Designing a minibinder for a nucleotidyl transferase domain

The surface this binder covers takes in a helix with several charged side chains, a neighbouring strand and the short turn of helix beyond it. It belongs to a polymerase nucleotidyl transferase domain-containing protein from Aurantimonadaceae. All structures and binding effects here come from prediction, not laboratory testing.

Target: MAAVTISERKTREAARRSQAAARVAARLQNFARDEGGRFVLFGSAARGTMSYKSDFDVLVDFPLEREHAAFAFLEDLCRSEGLDLDALTLRTMSEVFLHRNQADLRVLA

Starting binder, 90 residues: MEEVEEMRRKYEELMRDAEEMLEFIDKLIERGDEEEKEELVKAKEQLKVFLRRVEEKWKRYLETGSEEARDELLDLMRRVRKYMKRVLRQ

The predicted pose of the binder on its target:
């Protein structure tokens, strides 16, 4: 019989997301190396401060001909690991956005 | 049938709202300074990337009718809605 509080459920979910994010990041690193592009984590995933409700924030940077496959790979991994993906294309990010976030970018390549 | 019709309504509403946002962004570009124009042009391009992917997932959903395709489409539409709200806050 489990007497799990709301606070304990939030802590468990935060840990699950963090562990899932680590597994996904490792797979993204390998894919990026093999396919000649990069994924860039940002936000709480990059900081290592994911909460029970944090998105998995990723910028996708691949040659145009591989971009669809990179998004599909990322989407499939996040779905299988139960992560809430927030994926954007790196080439559409402004210099202001990148500068504002530069301390919290984690390149996977 | 009811599910497909509801999904179609959601899809069409998103595409309509996104087209309205693209038009709104164009007007903001006309009156923005150089730094603001860059932000807006980039936002417009990102929204277009999203919309192409939404159309692709919509077609896959119609072709397969699968729960997986439905869930992927819903997730992408949620991400697009979140993005559009982010753009409006600027």
């Amino acid at each position: 019989m489990a007497a799990v509080t709301i606070s304990e459920r939030k802590t468990r979910e935060a840990a699950r997301r963090s562990q899932a994010a680590a597994r996904v990041a490792a797979r993204l690193q390998n894919f990026a190396r093999d396919e000649g592009g990069r994924f860039v984590l940002f936000g709480s995933a990059a900081r290592g401060t994911m909460s029970y409700k944090s998105d998995f924030d990723v910028l996708v940077d691949f040659p145009l001909e591989r971009e669809h496959a990179a998004f599909a790979f990322l989407e499939d991994l996040c779905r299988s690991e139960g992560l809430d993906l927030d994926a954007l294309t790196l080439r559409t990010m402004s210099e202001v956005f990148l500068h504002r976030n530069q301390a919290d970018l984690r390149v996977l390549a | 049938m009811e599910e497909v019709e509801e999904m179609r309504r959601k899809y069409e509403e998103l595409m309509r709202d996104a087209e309205e946002m693209l038009e709104f962004i164009d007007k903001l570009i006309e009156r923005g300074d150089e730094e603001e124009k860059e932000e807006l042009v980039k936002a417009k391009e990102q929204l277009k990337v999203f919309l192409r992917r939404v159309e692709e997932k919509w077609k896959r959903y119609l072709e397969t009718g699968s729960e997986e395709a439905r869930d992927e489409l819903l997730d992408l539409m949620r991400r697009v809605r979140k993005y559009m709200k982010r753009v409006l806050r600027q």

Each round tries one or more swaps on the running best, initially the starting binder.

What is Arg52→Ala likely to do to binding? Likely nothing. In the binder's second helix, Arg52 sits near the target's Arg91, while alanine makes no lasting contact. Removing that like-charge pairing brings no evident benefit, so arginine stays.

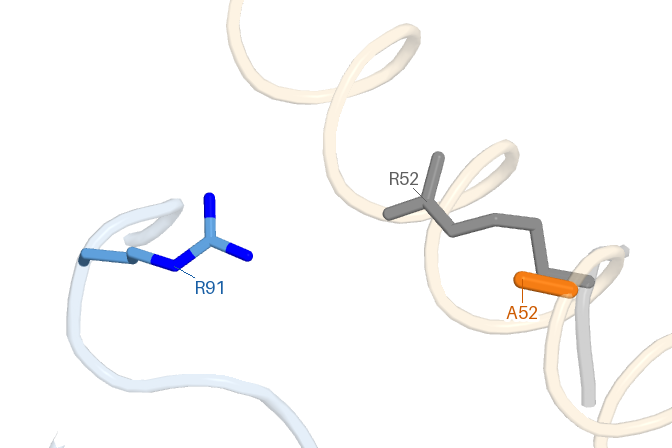
Arg52→Ala near target Arg91, with old side chains gray, new ones orange and target residues blue. Only one of the repeated predictions is pictured each time, with dashes for its possible hydrogen bonds; the discussion ignores those that don't recur across predictions.

Is Glu56→Leu predicted to give a stronger binder, a weaker one or no change? A stronger one, the new running best. This second-helix position trades a hydrogen bond with target His68 for nonpolar contact, which may suit the ring better. Binder Arg53 also loses its hydrogen bond to that histidine, and binder Asp71 replaces Glu68 as the salt-bridge partner of target Arg79.

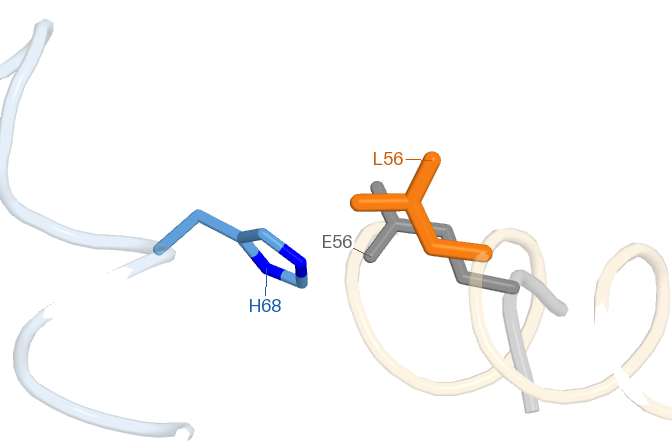
Glu56→Leu beside target His68.

Would you expect Thr64→Ser to destabilise the complex? No, stability likely stays the same. Neither residue, late in the second helix, keeps contact with the target, and threonine remains.

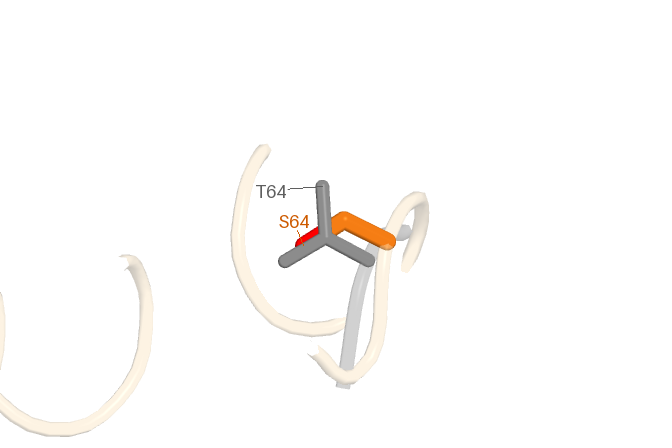
Thr64→Ser, with no target residue close enough to show.

Does Arg53→Tyr/Glu72→Asp/Leu76→Asn/Arg79→Leu improve predicted binding, or is it a liability? It is a severe liability and is dropped. The variant cannot be placed reliably on the target. Binder Arg53 and Arg79, on the second and third helices, both formed salt bridges with target Glu75, which uncharged replacements cannot do. That is a plausible cause, though the other swaps may contribute.

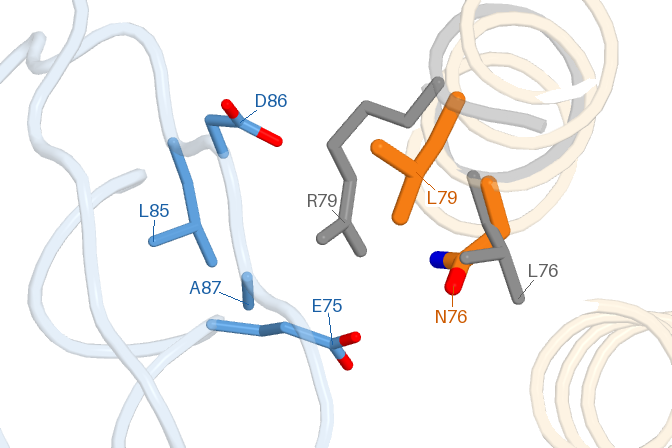
Arg79→Leu and Leu76→Asn overlaid on the earlier pose, near target Glu75, Leu85, Asp86 and Ala87.

How is Leu28→Arg likely to affect binding? It likely enhances it, and is carried forward. Neither side chain at this first-helix position has a lasting target contact. Elsewhere, binder Asp71 loses its salt bridge to target Arg79, and binder Glu68 comes near the like-charged target Asp76. These contacts do not explain the gain.

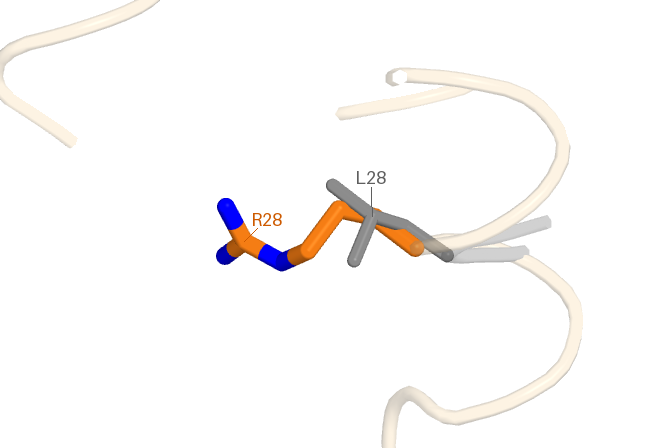
Leu28→Arg, with no target residue within range.

Where does the prediction put Asp71→Glu: stronger, weaker or unchanged? Unchanged, so aspartate stays. Both acids only graze target Arg79 from the third helix, and the extra length yields no salt bridge.

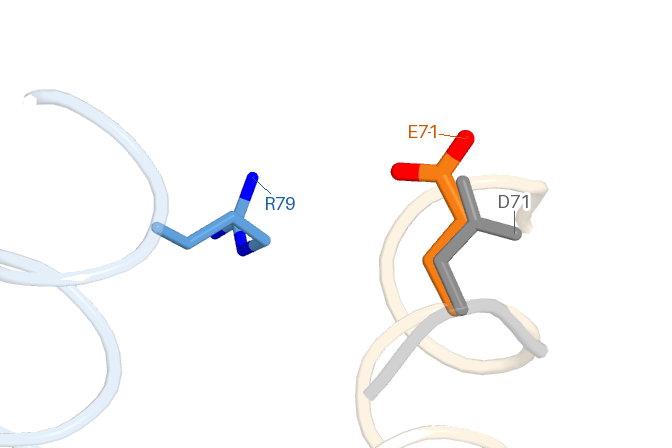
Asp71→Glu near target Arg79.

Should we expect Glu45→Lys/Gln46→Arg to destabilise the complex? Yes, probably severely, and the pair is rejected. No dependable binding arrangement emerges. In the second helix, Glu45 rested against target Thr92, while Gln46 lay against Leu88 and hydrogen-bonded to Thr89, including its backbone, and Thr92. Arginine may not fit that network, and added positive charge near target Arg91 could also hurt.

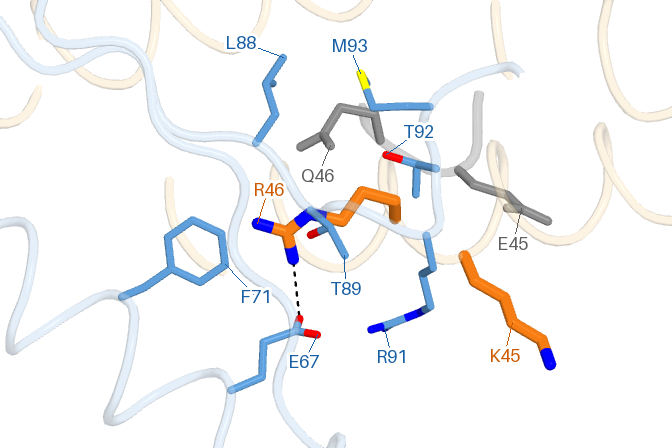
Gln46→Arg and Glu45→Lys near target Leu88, Thr89, Arg91 and Thr92.

Is Arg53→Gln/Asp71→Glu/Leu76→Trp/Lys82→Leu a predicted help or a liability? A major liability, so it is discarded. Its position on the target is uncertain. The swaps remove the charges that paired binder Arg53 with target Glu75 and third-helix Lys82 with target Asp55, and put a bulky ring near Glu75. Asp71→Glu was harmless alone, so suspicion falls on the others.

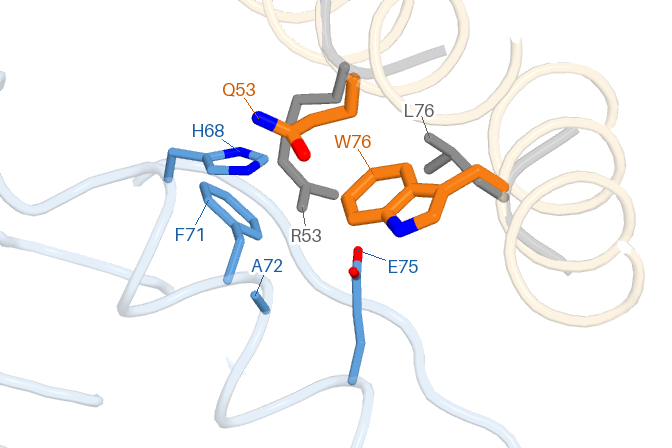
Arg53→Gln and Leu76→Trp overlaid on the earlier pose, near target His68, Phe71, Ala72 and Glu75.

What will Arg79→Trp/Tyr83→Phe probably do to binding? Diminish it greatly, so the running best stands. On the third helix, phenylalanine keeps tyrosine's contact with target Leu88. Tryptophan lies against target Asp86 and Leu88 and hydrogen-bonds to the backbone of Ala87, but arginine's salt bridge to Glu75 and contact with Leu85 are gone. The lost charge may matter most, though neither swap is tried alone.

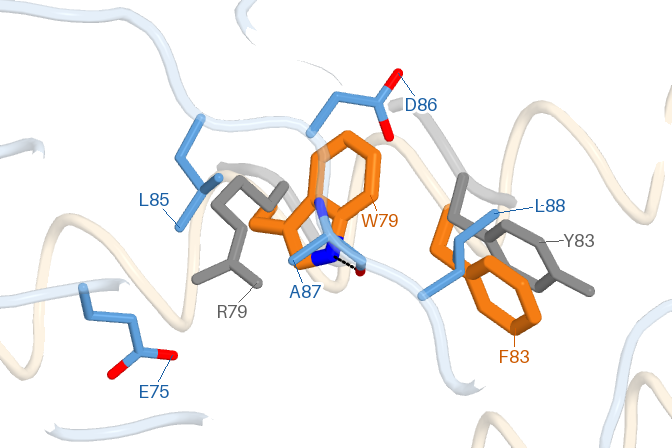
Arg79→Trp and Tyr83→Phe near target Glu75 and the strand from Leu85 to Leu88.

Stronger, weaker or no change: what is predicted for Phe50→Lys/Arg53→Phe? Much weaker, and it is not kept. The model finds no convincing placement. Second-helix Phe50 had covered target Leu88, and Arg53 had reached both Phe71 and Glu75. Putting a charge beside the leucine while taking one from the glutamate plausibly mismatches both patches.

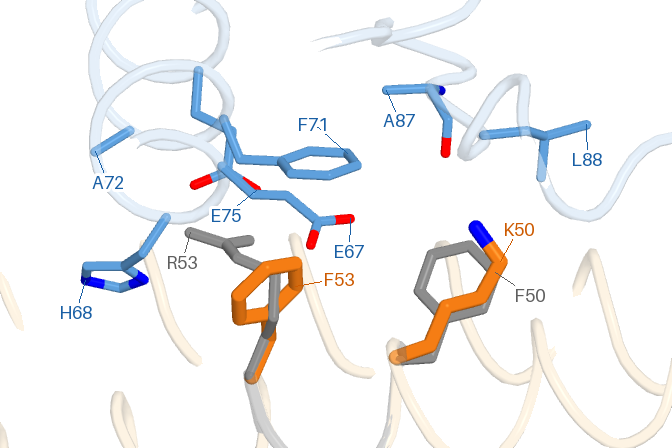
Arg53→Phe and Phe50→Lys overlaid on the earlier pose, near target Phe71, Glu75 and Leu88.

Would you expect Gln46→His to make the complex less stable? Yes, likely far less, so glutamine stays. Histidine touches target Leu88, Thr89, Thr92 and Met93 and still hydrogen-bonds to Thr92, but loses the bonds to Thr89 and its backbone. This lone swap suggests that the hydrogen-bond geometry of glutamine's amide matters more than broader contact.

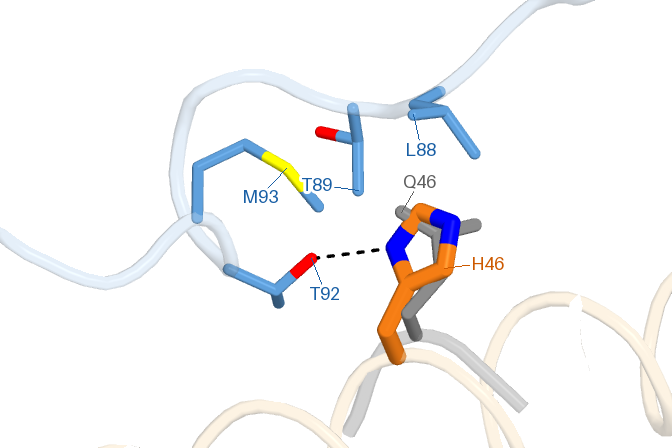
Gln46→His among target Leu88, Thr89, Thr92 and Met93.

Does Arg53→Tyr/Arg79→Trp help or harm predicted binding? It does great harm and is set aside. With no trustworthy model of the complex, only the old contacts offer a clue. Both binder arginines paired with target Glu75, and aromatic rings cannot balance its charge.

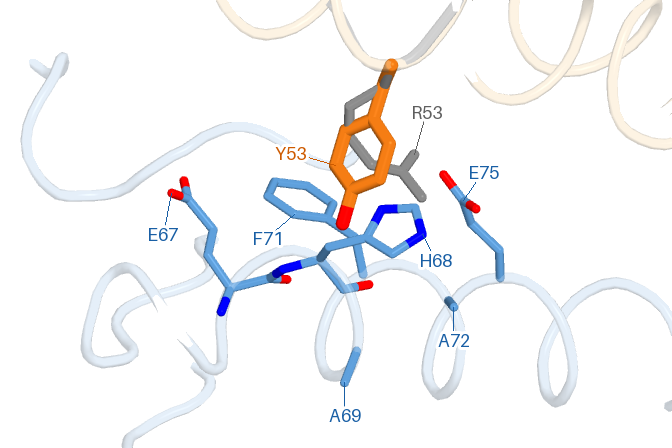
Arg53→Tyr overlaid on the earlier pose, near target His68, Phe71, Ala72 and Glu75.

What is the likely effect of Lys57→Arg/Glu72→Ala on binding? It likely enhances it, giving a new running best. Second-helix Lys57 paired with target Glu75, whereas arginine's broader charged group also reaches Asp76, despite nearing target Arg79. Alanine removes a third-helix acid that sat close to that same Asp76. Binder Val49 also settles against target Phe71, and Arg53 against His68 and Ala72. Better charge matching may explain the gain, but either swap could be responsible.

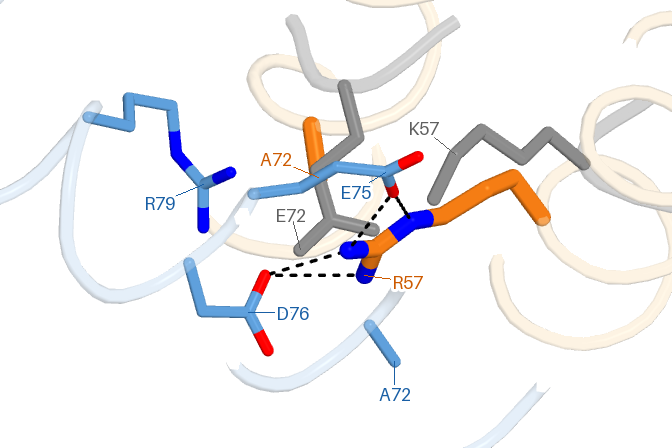
Lys57→Arg and Glu72→Ala near target Ala72, Glu75, Asp76 and Arg79.

Is Glu45→Ala modelled as stronger, weaker or no different? No different, and glutamate remains. By now it only brushes target Thr92, as alanine does, so there seems little to lose.

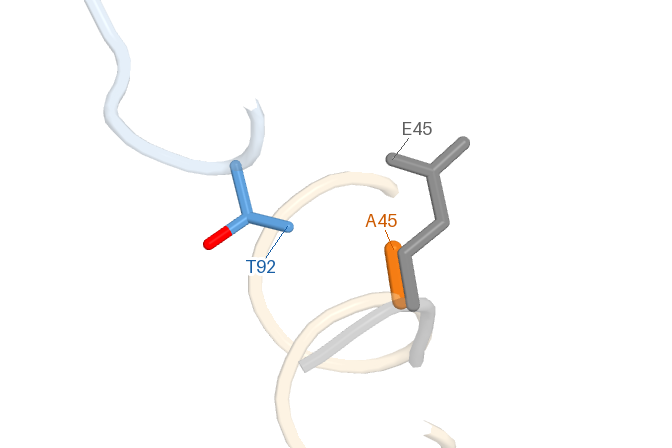
Glu45→Ala near target Thr92.

Is Leu56→Ile expected to destabilise the complex? No, stability likely holds steady. Isoleucine rests against target His68 as leucine does, so the branching seems unimportant. Leucine is retained.

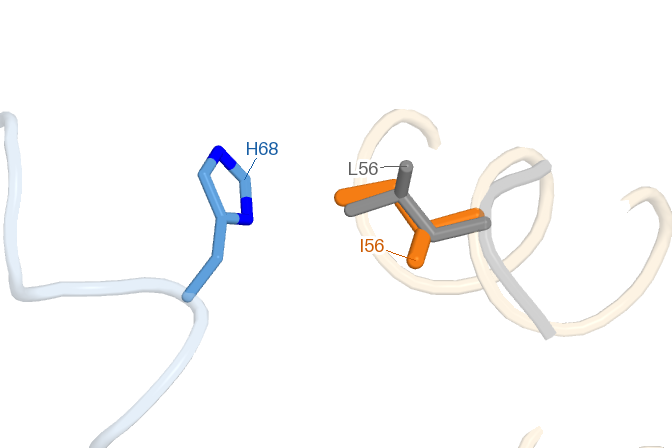
Leu56→Ile beside target His68.

Is Glu45→Leu/Gln46→Tyr an asset to predicted binding or a liability? A serious liability, and it goes no further. The variant has no reliable placement. Since position 45 just tolerated alanine, the likelier cause is tyrosine, whose large ring probably cannot reproduce glutamine's bonds to target Thr89 and Thr92.

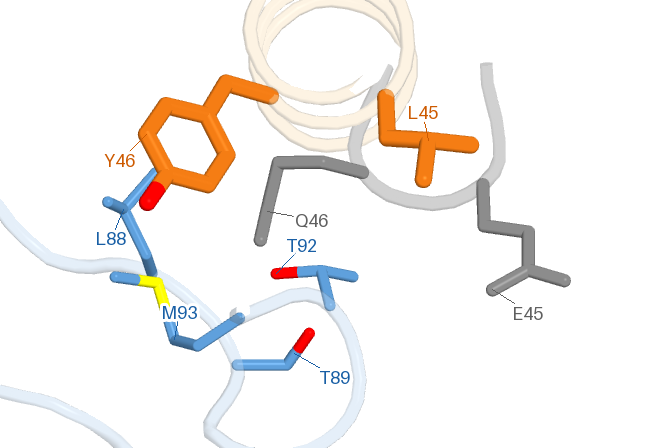
Gln46→Tyr and Glu45→Leu near target Leu88, Thr89, Thr92 and Met93.

What is Leu56→Met likely to do for binding? Likely nothing, so leucine stays. Methionine also lies against target His68, although binder Arg53 loses its contact there and Arg52 nears target Arg91. Several sizeable nonpolar side chains appear to serve equally well.

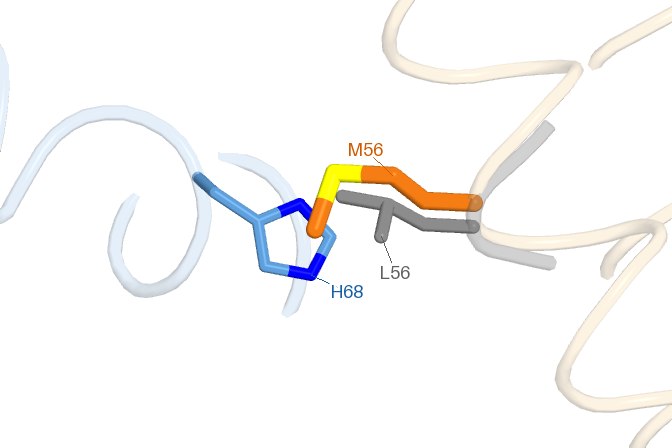
Leu56→Met beside target His68.

Does Arg31→Lys/Phe50→Asn/Asp71→Gln/Leu76→Val come out stronger, weaker or unchanged in the prediction? Stronger, and it becomes the running best. First-helix Lys31 makes no lasting target contact, and Gln71 still only grazes target Arg79. Asn50 gives up phenylalanine's contact with target Leu88, while Val76 sits against Glu75, which leucine hardly reached.

Elsewhere, binder Glu45 gains a salt bridge to target Arg91, Val49 meets Thr89, and Arg57 hydrogen-bonds to the backbone of Ala72, though binder Glu39 loses its bond to Ser94. Smaller side chains may let the helices seat better, but no single swap can take the credit.

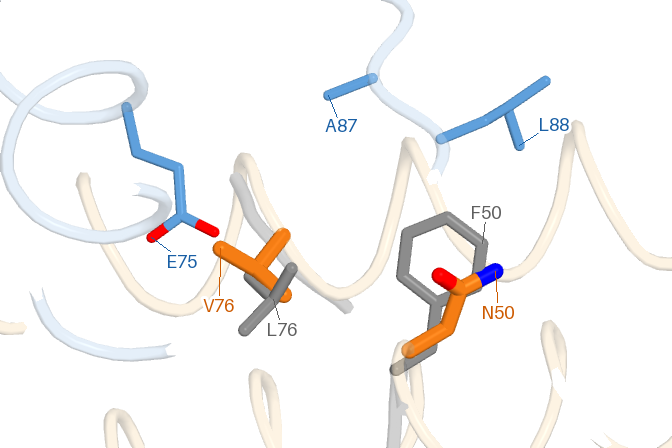
Phe50→Asn and Leu76→Val near target Glu75, Ala87 and Leu88.

Would you expect Lys42→Leu/Leu56→Thr/Glu68→Asp/Val76→His to destabilise the complex? Yes, likely by a wide margin, so it is rejected. Second-helix Leu42 keeps lysine's contact with target Thr92 and adds Ser94, His76 hydrogen-bonds to target Glu75, and Asp68 loses a marginal contact with target Arg79. Thr56 no longer holds target His68, and binder Arg52 and Arg53 also come away from it. Uncovering that histidine may be the main cost, though the swaps are not separated.

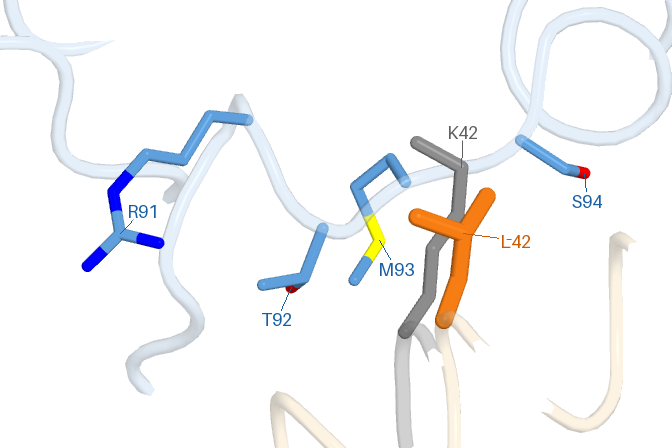
Lys42→Leu near target Arg91, Thr92, Met93 and Ser94.

The best design overall carries Leu28→Arg/Arg31→Lys/Phe50→Asn/Glu56→Leu/Lys57→Arg/Asp71→Gln/Glu72→Ala/Leu76→Val. It is predicted to bind far better than the start, with a confidently modelled interface.

Its sequence: MEEVEEMRRKYEELMRDAEEMLEFIDKRIEKGDEEEKEELVKAKEQLKVNLRRVELRWKRYLETGSEEARQALLDVMRRVRKYMKRVLRQ

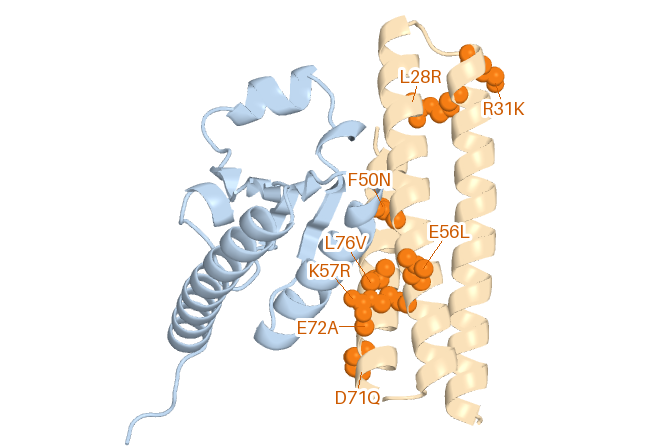
The final complex, with the target pale blue, the binder pale orange and side chains that differ from the start as orange spheres.

So what does this target want from a binder? The predictions favor glutamine at binder position 46, bonding to target Thr89 and Thr92, and arginines at 53, 57 and 79 around target Glu75 and Asp76. They favor leucine, isoleucine or methionine at 56 against target His68, and accommodate compact residues at 50, 72 and 76. Binder Val49 and Tyr83 cover target Phe71 and Leu88, while binder Glu45, Lys82 and Arg86 pair with target Arg91, Asp55 and Asp86, though these contacts are less well tested.

The predictions argue against replacing binder Gln46, adding acid near target Asp76, shortening position 56 to threonine, or taking the charge from binder Arg53 or Arg79. Only the first warning rests on a swap tried alone.